Edits to a nanobody against a TerB family protein

The surface covered by the binder lay on a TerB family tellurite resistance protein from Ekhidna sp. It consisted of a helical face and a neighboring loop, both of which mixed hydrophobic side chains with charged ones. The binder was a nanobody of 113 residues. All structures and changes in binding described here were predicted by computation, and none was observed in an experiment.

Target: MNDKEKFRIMIQLALVDNQFEETERKFICDLAKQSNISSEELEEIITEELKKKTFEMDLNTDLGFDAKIEILADMVRVMKSDGKVYLSEIKFCEMIAKIFGFKEKSIGMLSKMLKDNGSADWPVLKDKMQKLKS

Starting binder: DVQLVESGGGLVQPGGSLRLSCAASESISSFDPMAWYRQGPGEQRELVAVIFGERIANYADSVKGRFTISRDNAKNMVYLLMSNLRPEDTAVYYCNRHGEGPWGQGTQVTVSS

Predicted structure:
């Protein structure tokens, strides 16, 4: 999975209930700056996803354990970014976790262990995620 | 509570097509993902496709481009359109709320080589 596709999934998460909040948009933009996705590329992805009526996700199941956890963590941070968490977003994140081979309760655990700034006790978090493989 | 009944399986030749159906006994929330799984002889059950709402789908690499999952929430139905079938697609196919039991009886798909 390349960086463009990772951000496509996060945009799909933000759009899952047709509410793309300004705070979620800003959070995704800030994440993109850390991952070398240009603002032009990100705007292009957003424009594409806003036009679509149906989506096909391109999840790479060959991703390593750490990469899967990083994606799930970023998704949870997007979900929580505006202080409102919707059932649709929770269910979407749980679906992705199960595709990656984790139990769906891994989303609740990630939500509890990730601080608002994205920091965590990563060794402990990864150990817990290893135990939540399905 | 919700009962899921799979149908539409059968015997087909390689390259053939089948459409599987899954009837739900009652309405399922559009926020509950629905999925098709399959289990071949002596194998573990594997995810084939998942759909979130009616619009967002993901597929196992082995079926991408050949299978299409769809969902009609008004009819309480989930479908799997399978095309260009291969012998390795032979399995019992199950519909489920994204791997959350209980599992139905499934529907047998046999692709003869």
């Amino acid at each position: 999975m390349n960086d463009k596709e990772k951000f496509r999934i996060m945009i799909q998460l933000a759009l899952v209930d047709n509410q793309f909040e300004e705070t979620e948009r800003k959070f995704i933009c800030d994440l993109a700056k850390q991952s070398n996705i240009s603002s032009e590329e990100l705007e292009e992805i957003i424009t594409e996803e806003l036009k679509k009526k149906t989506f096909e996700m391109d999840l790479n199941t060959d991703l390593g354990f750490d990469a899967k956890i990083e994606i799930l963590a970023d998704m949870v941070r997007v979900m929580k970014s505006d202080g409102k968490v919707y059932l649709s977003e929770i269910k979407f994140c749980e679906m992705i976790a199960k595709i990656f081979g984790f139990k769906e309760k891994s989303i609740g655990m990630l939500s509890k262990m990730l601080k608002d700034n994205g920091s965590a006790d990563w060794p402990v978090l990864k150990d817990k995620m290893q135990k939540l493989k399905s | 509570d919700v009962q899921l009944v799979e149908s539409g399986g059968g015997l087909v030749q390689p390259g053939g097509s089948l459409r599987l159906s899954c009837a739900a006994s009652e309405s399922i929330s559009s926020f509950d993902p629905m999925a098709w799984y399959r289990q071949g002889p002596g194998e573990q059950r594997e995810l084939v496709a998942v759909i979130f709402g009616e619009r967002i789908a993901n597929y196992a690499d082995s079926v991408k481009g050949r299978f299409t999952i769809s969902r009609d929430n008004a009819k309480n139905m989930v479908y799997l359109l399978m095309s260009n079938l291969r012998p390795e697609d032979t399995a019992v196919y199950y519909c489920n709320r994204h791997g959350e039991g209980p599992w139905g009886q499934g529907t047998q798909v046999t692709v003869s080589s």

Residues are numbered sequentially along each chain, without an antibody numbering scheme. At the start, the binder's second variable loop, CDR2, made most of the contacts. Its V50 and F52 lay against the target's helices, while the stretch from R55 to Y59 followed the target's loop. CDR1 supplied F31, D32 and P33, and CDR3 supplied H98. Each mutant was made from the best design so far, the incumbent, and compared with it.

The first mutant combined R55K and I56R. After these edits, the binder was predicted to bind far more loosely. In the starting CDR2, R55 had touched the target's K53 and F55, and I56 had rested against the target's F55, M57 and F92. The mutant could not be placed reliably, so its contacts were unknown. A charge among three hydrophobic side chains was a plausible cause, although the two edits were not separated.

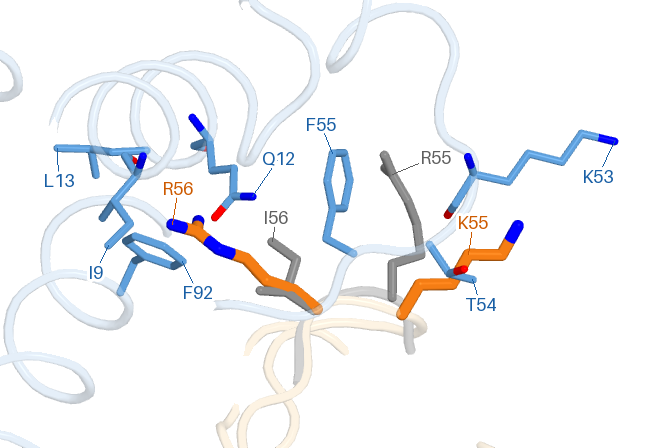
The binder's I56R and R55K are shown with old side chains in gray, new ones in orange, and target residues, including K53, F55 and F92, in blue. Dashes in these pictures mark polar contacts in a single prediction; only those that persist from model to model count as bonds in the text.

With F31Y, A57Y and N58F, the modelled complex seemed more tightly bound, and this mutant became the incumbent. In CDR1, Y31 gained a hydrogen bond to the backbone of the target's V16. In CDR2, A57 had bonded through its backbone to the target's F55 and M57, a role that passed to the binder's I56. The larger Y57 hydrogen bonded to the target's Q12 and lay against its M57, F92 and M95. F58 kept the old contact with the target's I99 and exchanged its M57 and L59 for T61. The binder's R55 also gained a salt bridge to the target's E49. Aromatic rings probably suited this largely nonpolar patch.

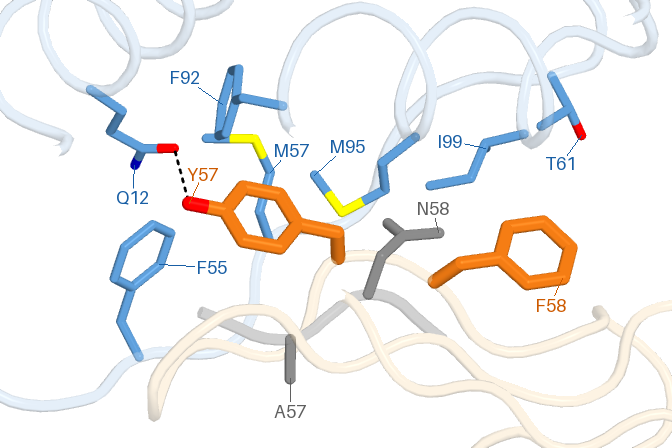
The binder's A57Y and N58F are shown with the target's Q12, M57, T61, F92, M95 and I99.

Predicted binding after Y31E was reduced. The tyrosine had reached the target's V16, D17 and S88, whereas glutamate touched only S88. Because this edit came alone, the loss belonged to position 31, where a charged side chain apparently made a poor substitute for a ring.

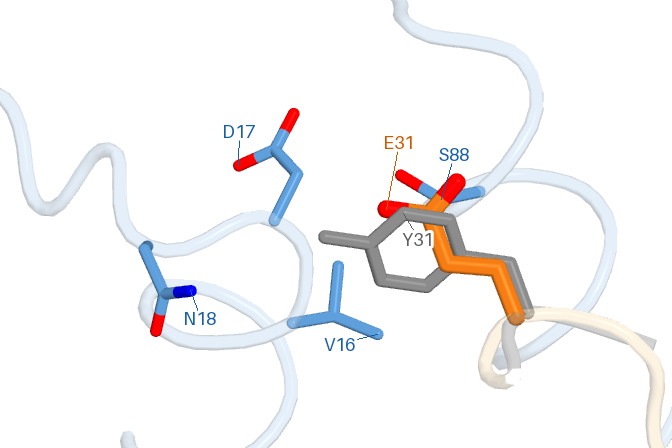
The binder's Y31E is shown with the target's V16, D17, N18 and S88.

After F52L, Y57K and F58V, the binder was expected to bind more loosely. Of the four target residues touched by F52, leucine kept K91 and F92 but lost V16 and M95. K57 left the helices and paired its backbone with the target's loop, while V58 found hydrophobic neighbors. The binder shifted, and its D32 lost a salt bridge to the target's K91. Removing three CDR2 rings probably left the helical face less well covered.

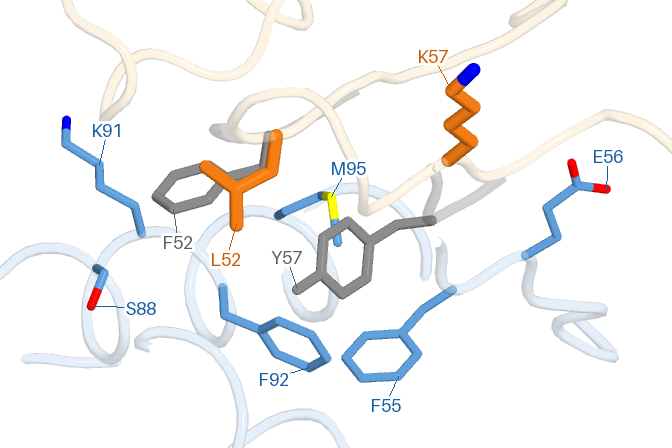
The binder's Y57K and F52L are shown with the target's F55, E56, K91, F92 and M95.

With Y31F and Y57A, the computed complex seemed about as tightly bound, and the incumbent stayed. Both tyrosines' hydrogen bonds disappeared, but the binder settled differently: A57 again paired with the target's loop, and F52 reached the target's M57 and I96. These reversions left N58F as the only difference from the start. That edit therefore appeared sufficient for most of the earlier gain, despite the tyrosines' extensive contacts.

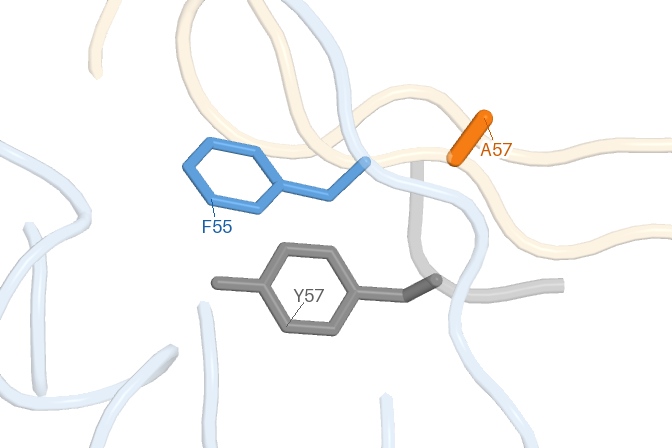
The binder's Y57A is shown with the target's F55.

Binding after R55M, Y57L and G99R was predicted to be greatly reduced. Methionine could not keep the salt bridge to the target's E49, nor leucine the hydrogen bond to its Q12. In CDR3, a bulky arginine replaced a glycine that had made no consistent contact. No dependable bound arrangement emerged to distinguish among these possible causes.

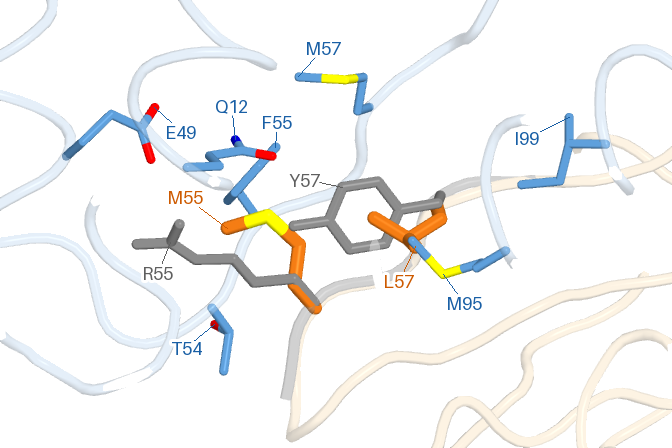
The binder's Y57L and R55M are shown with the target's Q12, E49, F55, M57 and M95.

After E54Q, I56K and F58A, the binder was predicted to hold far more loosely. These CDR2 positions had touched the target's T54, its E56, and its T61 and I99, respectively, but the mutant's position on the target was uncertain. Alanine removed the ring that had seemed useful at 58, and lysine added a charge where the two backbones paired. Either change could have mattered.

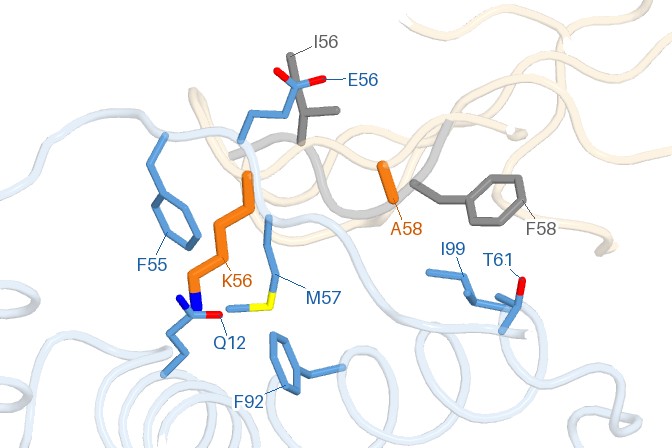
The binder's I56K and F58A are shown with the target's F55, E56, M57, T61 and I99.

With Y31L, F52R and I56A, the modelled complex seemed much more loosely bound, and no new contacts could be assigned. The binder's F52 had sat among the target's V16, K91, F92 and M95. Arginine there would have brought a positive charge into a mostly hydrophobic site beside a lysine, although the smaller side chains at 31 and 56 might also have contributed.

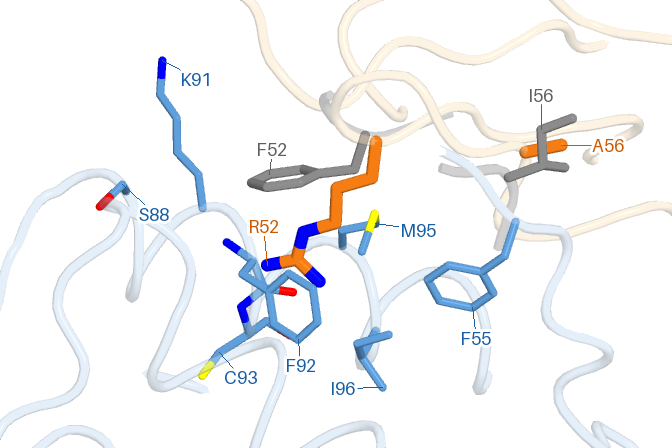
The binder's F52R and I56A are shown with the target's F55, K91, F92 and M95.

Predicted binding after D32Y and I56V was improved, and both edits entered the incumbent. In CDR1, Y32 packed against the target's K91 in place of the old salt bridge, a reminder that lysine offers a hydrocarbon stem as well as a charge. V56, branched near the backbone like isoleucine, kept the backbone hydrogen bonds to the target's F55 and M57. Elsewhere the binder's Y31 lost its hydrogen bond, and its D61 no longer lay near the like-charged D62 of the target. The contacts did not settle which edit helped.

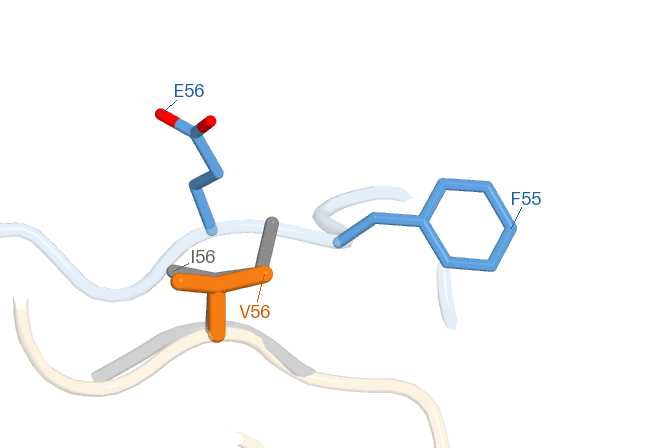
The binder's I56V is shown with the target's F55 and E56.

After F52Y and E100H, the binder was expected to bind far more loosely. In CDR3, E100 had formed salt bridges with the target's K91 and K98, despite lying near its acidic E94 and E104. Histidine gave up that negative charge, while tyrosine added a hydroxyl to the ring beside the target's V16, F92 and M95. With no trustworthy structure of the complex, both remained suspects.

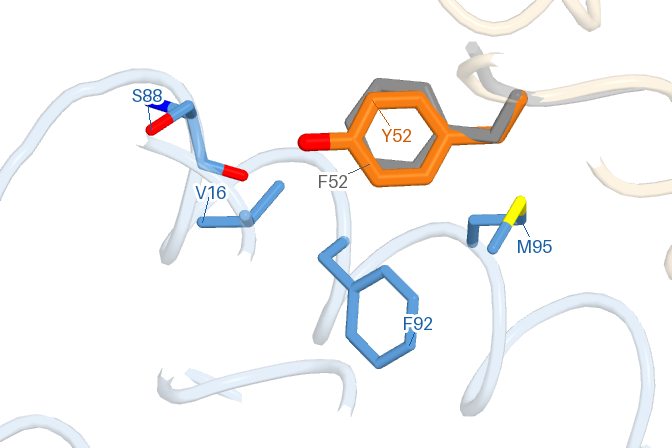
The binder's F52Y is shown with the target's V16, S88, F92 and M95.

With Y32Q, V50Y and V56N, the computed complex seemed far more loosely bound, and its geometry was unresolved. Glutamine removed the ring lying on the target's K91. Tyrosine may have been too large for the place where V50 met the target's M95, and asparagine generally favors an extended backbone less than valine does. Any of these could have disturbed the fit.

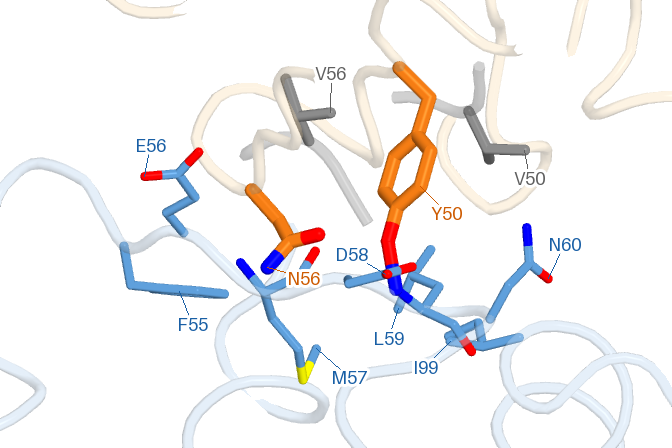
The binder's V56N and V50Y are shown with the target's loop from F55 to N60 and its I99.

Binding after Y59R was predicted to improve, and the edit was carried forward. At this end of CDR2, tyrosine had simply rested on the target's E56, whereas arginine formed salt bridges with both E56 and D58 of the target. New backbone hydrogen bonds also joined the binder's V56 and Y57 to the target's D58 and L59, respectively. A long, positive side chain appeared to complement the acidic loop and perhaps steadied the backbone pairing.

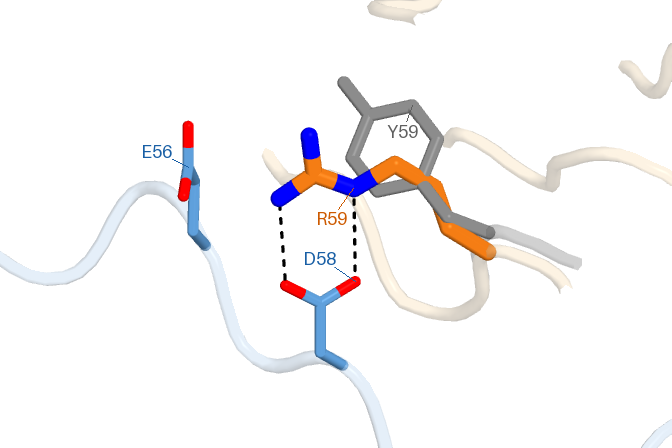
The binder's Y59R is shown with the target's E56 and D58.

After F52Y alone, the binder was predicted to bind about as before, and the incumbent kept F52. The ring retained its contacts with the target's V16, K91, F92 and M95, and an added hydrogen bond to the backbone of the target's S88 brought no clear benefit. This pointed toward E100H as the cause of the earlier large loss, though only tentatively, since the binder had acquired R59 in between.

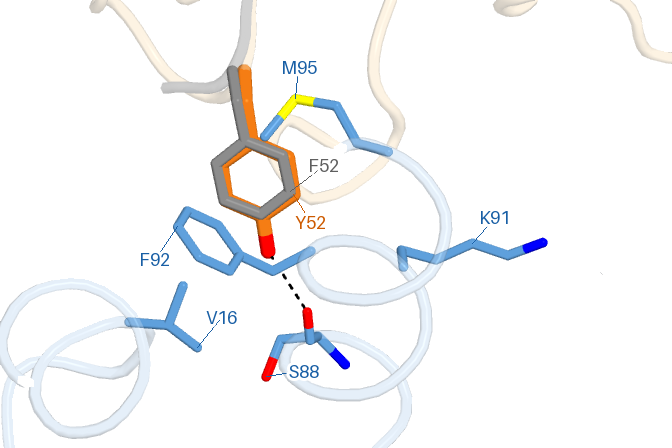
The binder's F52Y is shown with the target's V16, S88, K91, F92 and M95.

With Y31L, Y32D and R59K, the modelled complex seemed much more loosely bound. L31 no longer reached the target's V16, and D32 only grazed its K91, without restoring the original salt bridge. K59 paired with the target's E56 but not its D58, which also lost its backbone bond to the binder's V56. Weakening CDR1 and CDR2 together may have accounted for the size of the loss.

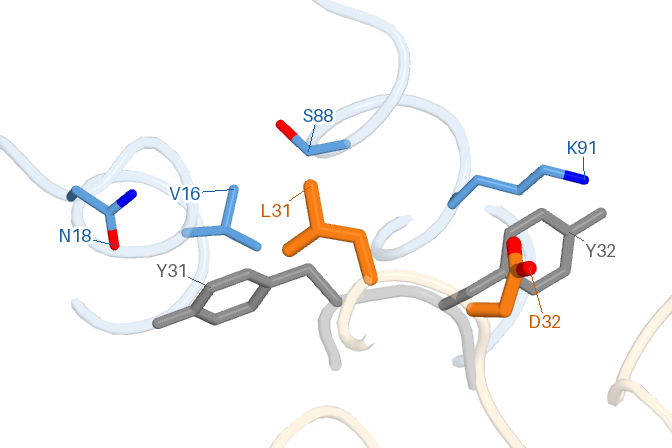
The binder's Y31L and Y32D are shown with the target's V16, N18, S88 and K91.

Predicted binding after Y31S, E54V and Y57F was reduced. S31 touched the target's L87 and S88 but lost its V16, and V54 gained a contact with the target's T54. F57 preserved the tyrosine's packing but lacked the hydrogen bond to the target's Q12. Since an earlier mutant had lost that bond at little cost, the missing ring at 31 was a plausible, unproven explanation.

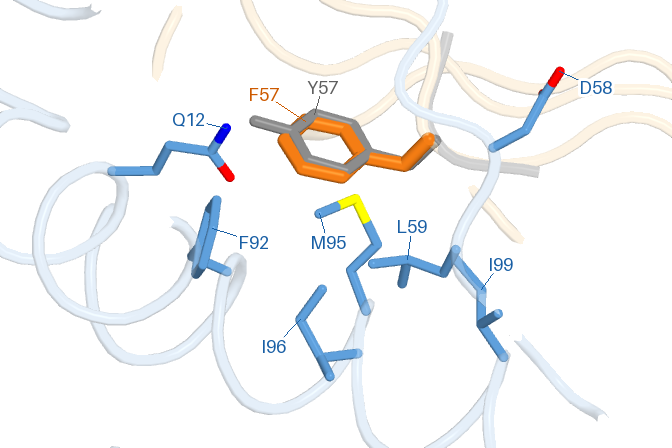
The binder's Y57F is shown with the target's Q12, L59, F92 and M95.

The best design overall was the incumbent established by Y59R. It carried F31Y, D32Y, I56V, A57Y, N58F and Y59R, and it was predicted to bind far better than the start, with a confidently modelled interface.

Final binder: DVQLVESGGGLVQPGGSLRLSCAASESISSYYPMAWYRQGPGEQRELVAVIFGERVYFRADSVKGRFTISRDNAKNMVYLLMSNLRPEDTAVYYCNRHGEGPWGQGTQVTVSS

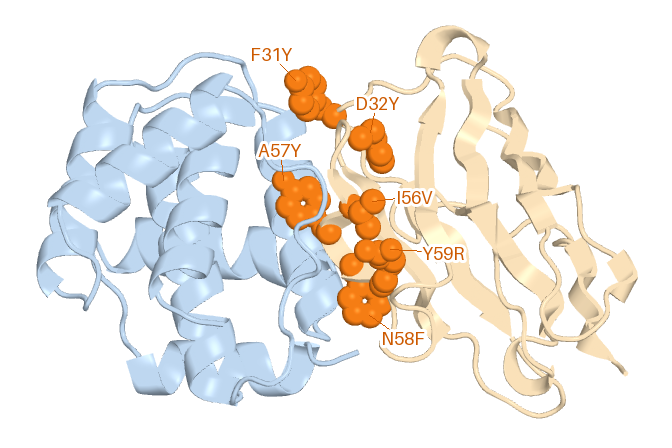
The whole final complex is shown with the target in pale blue, the binder in pale orange, and side chains that differ from the start as orange spheres.

Against this target, the predictions favored a binder that covered the helical face with aromatic rings and paired its CDR2 backbone with the adjacent loop. On the binder, that meant phenylalanine or tyrosine at 52, phenylalanine at 58 against the target's T61 and I99, and rings at 31 and 32 near the target's S88 and K91. Valine or isoleucine suited binder position 56, while tyrosine at 57 made broad contacts but appeared replaceable by alanine in one setting. The clearest gain from a single edit came from arginine at 59, facing the target's E56 and D58. The favored designs also kept the binder's compact V50, and its R55 and E100 opposite the target's E49 and K91.

The predictions disfavored glutamate at binder position 31. Less certainly, because the edits came in groups, they argued against charges at 52, 56 and 57, a bulky residue at 50, small residues at 31 and 58, and the loss of the salt bridges made by the binder's R55, R59 and E100.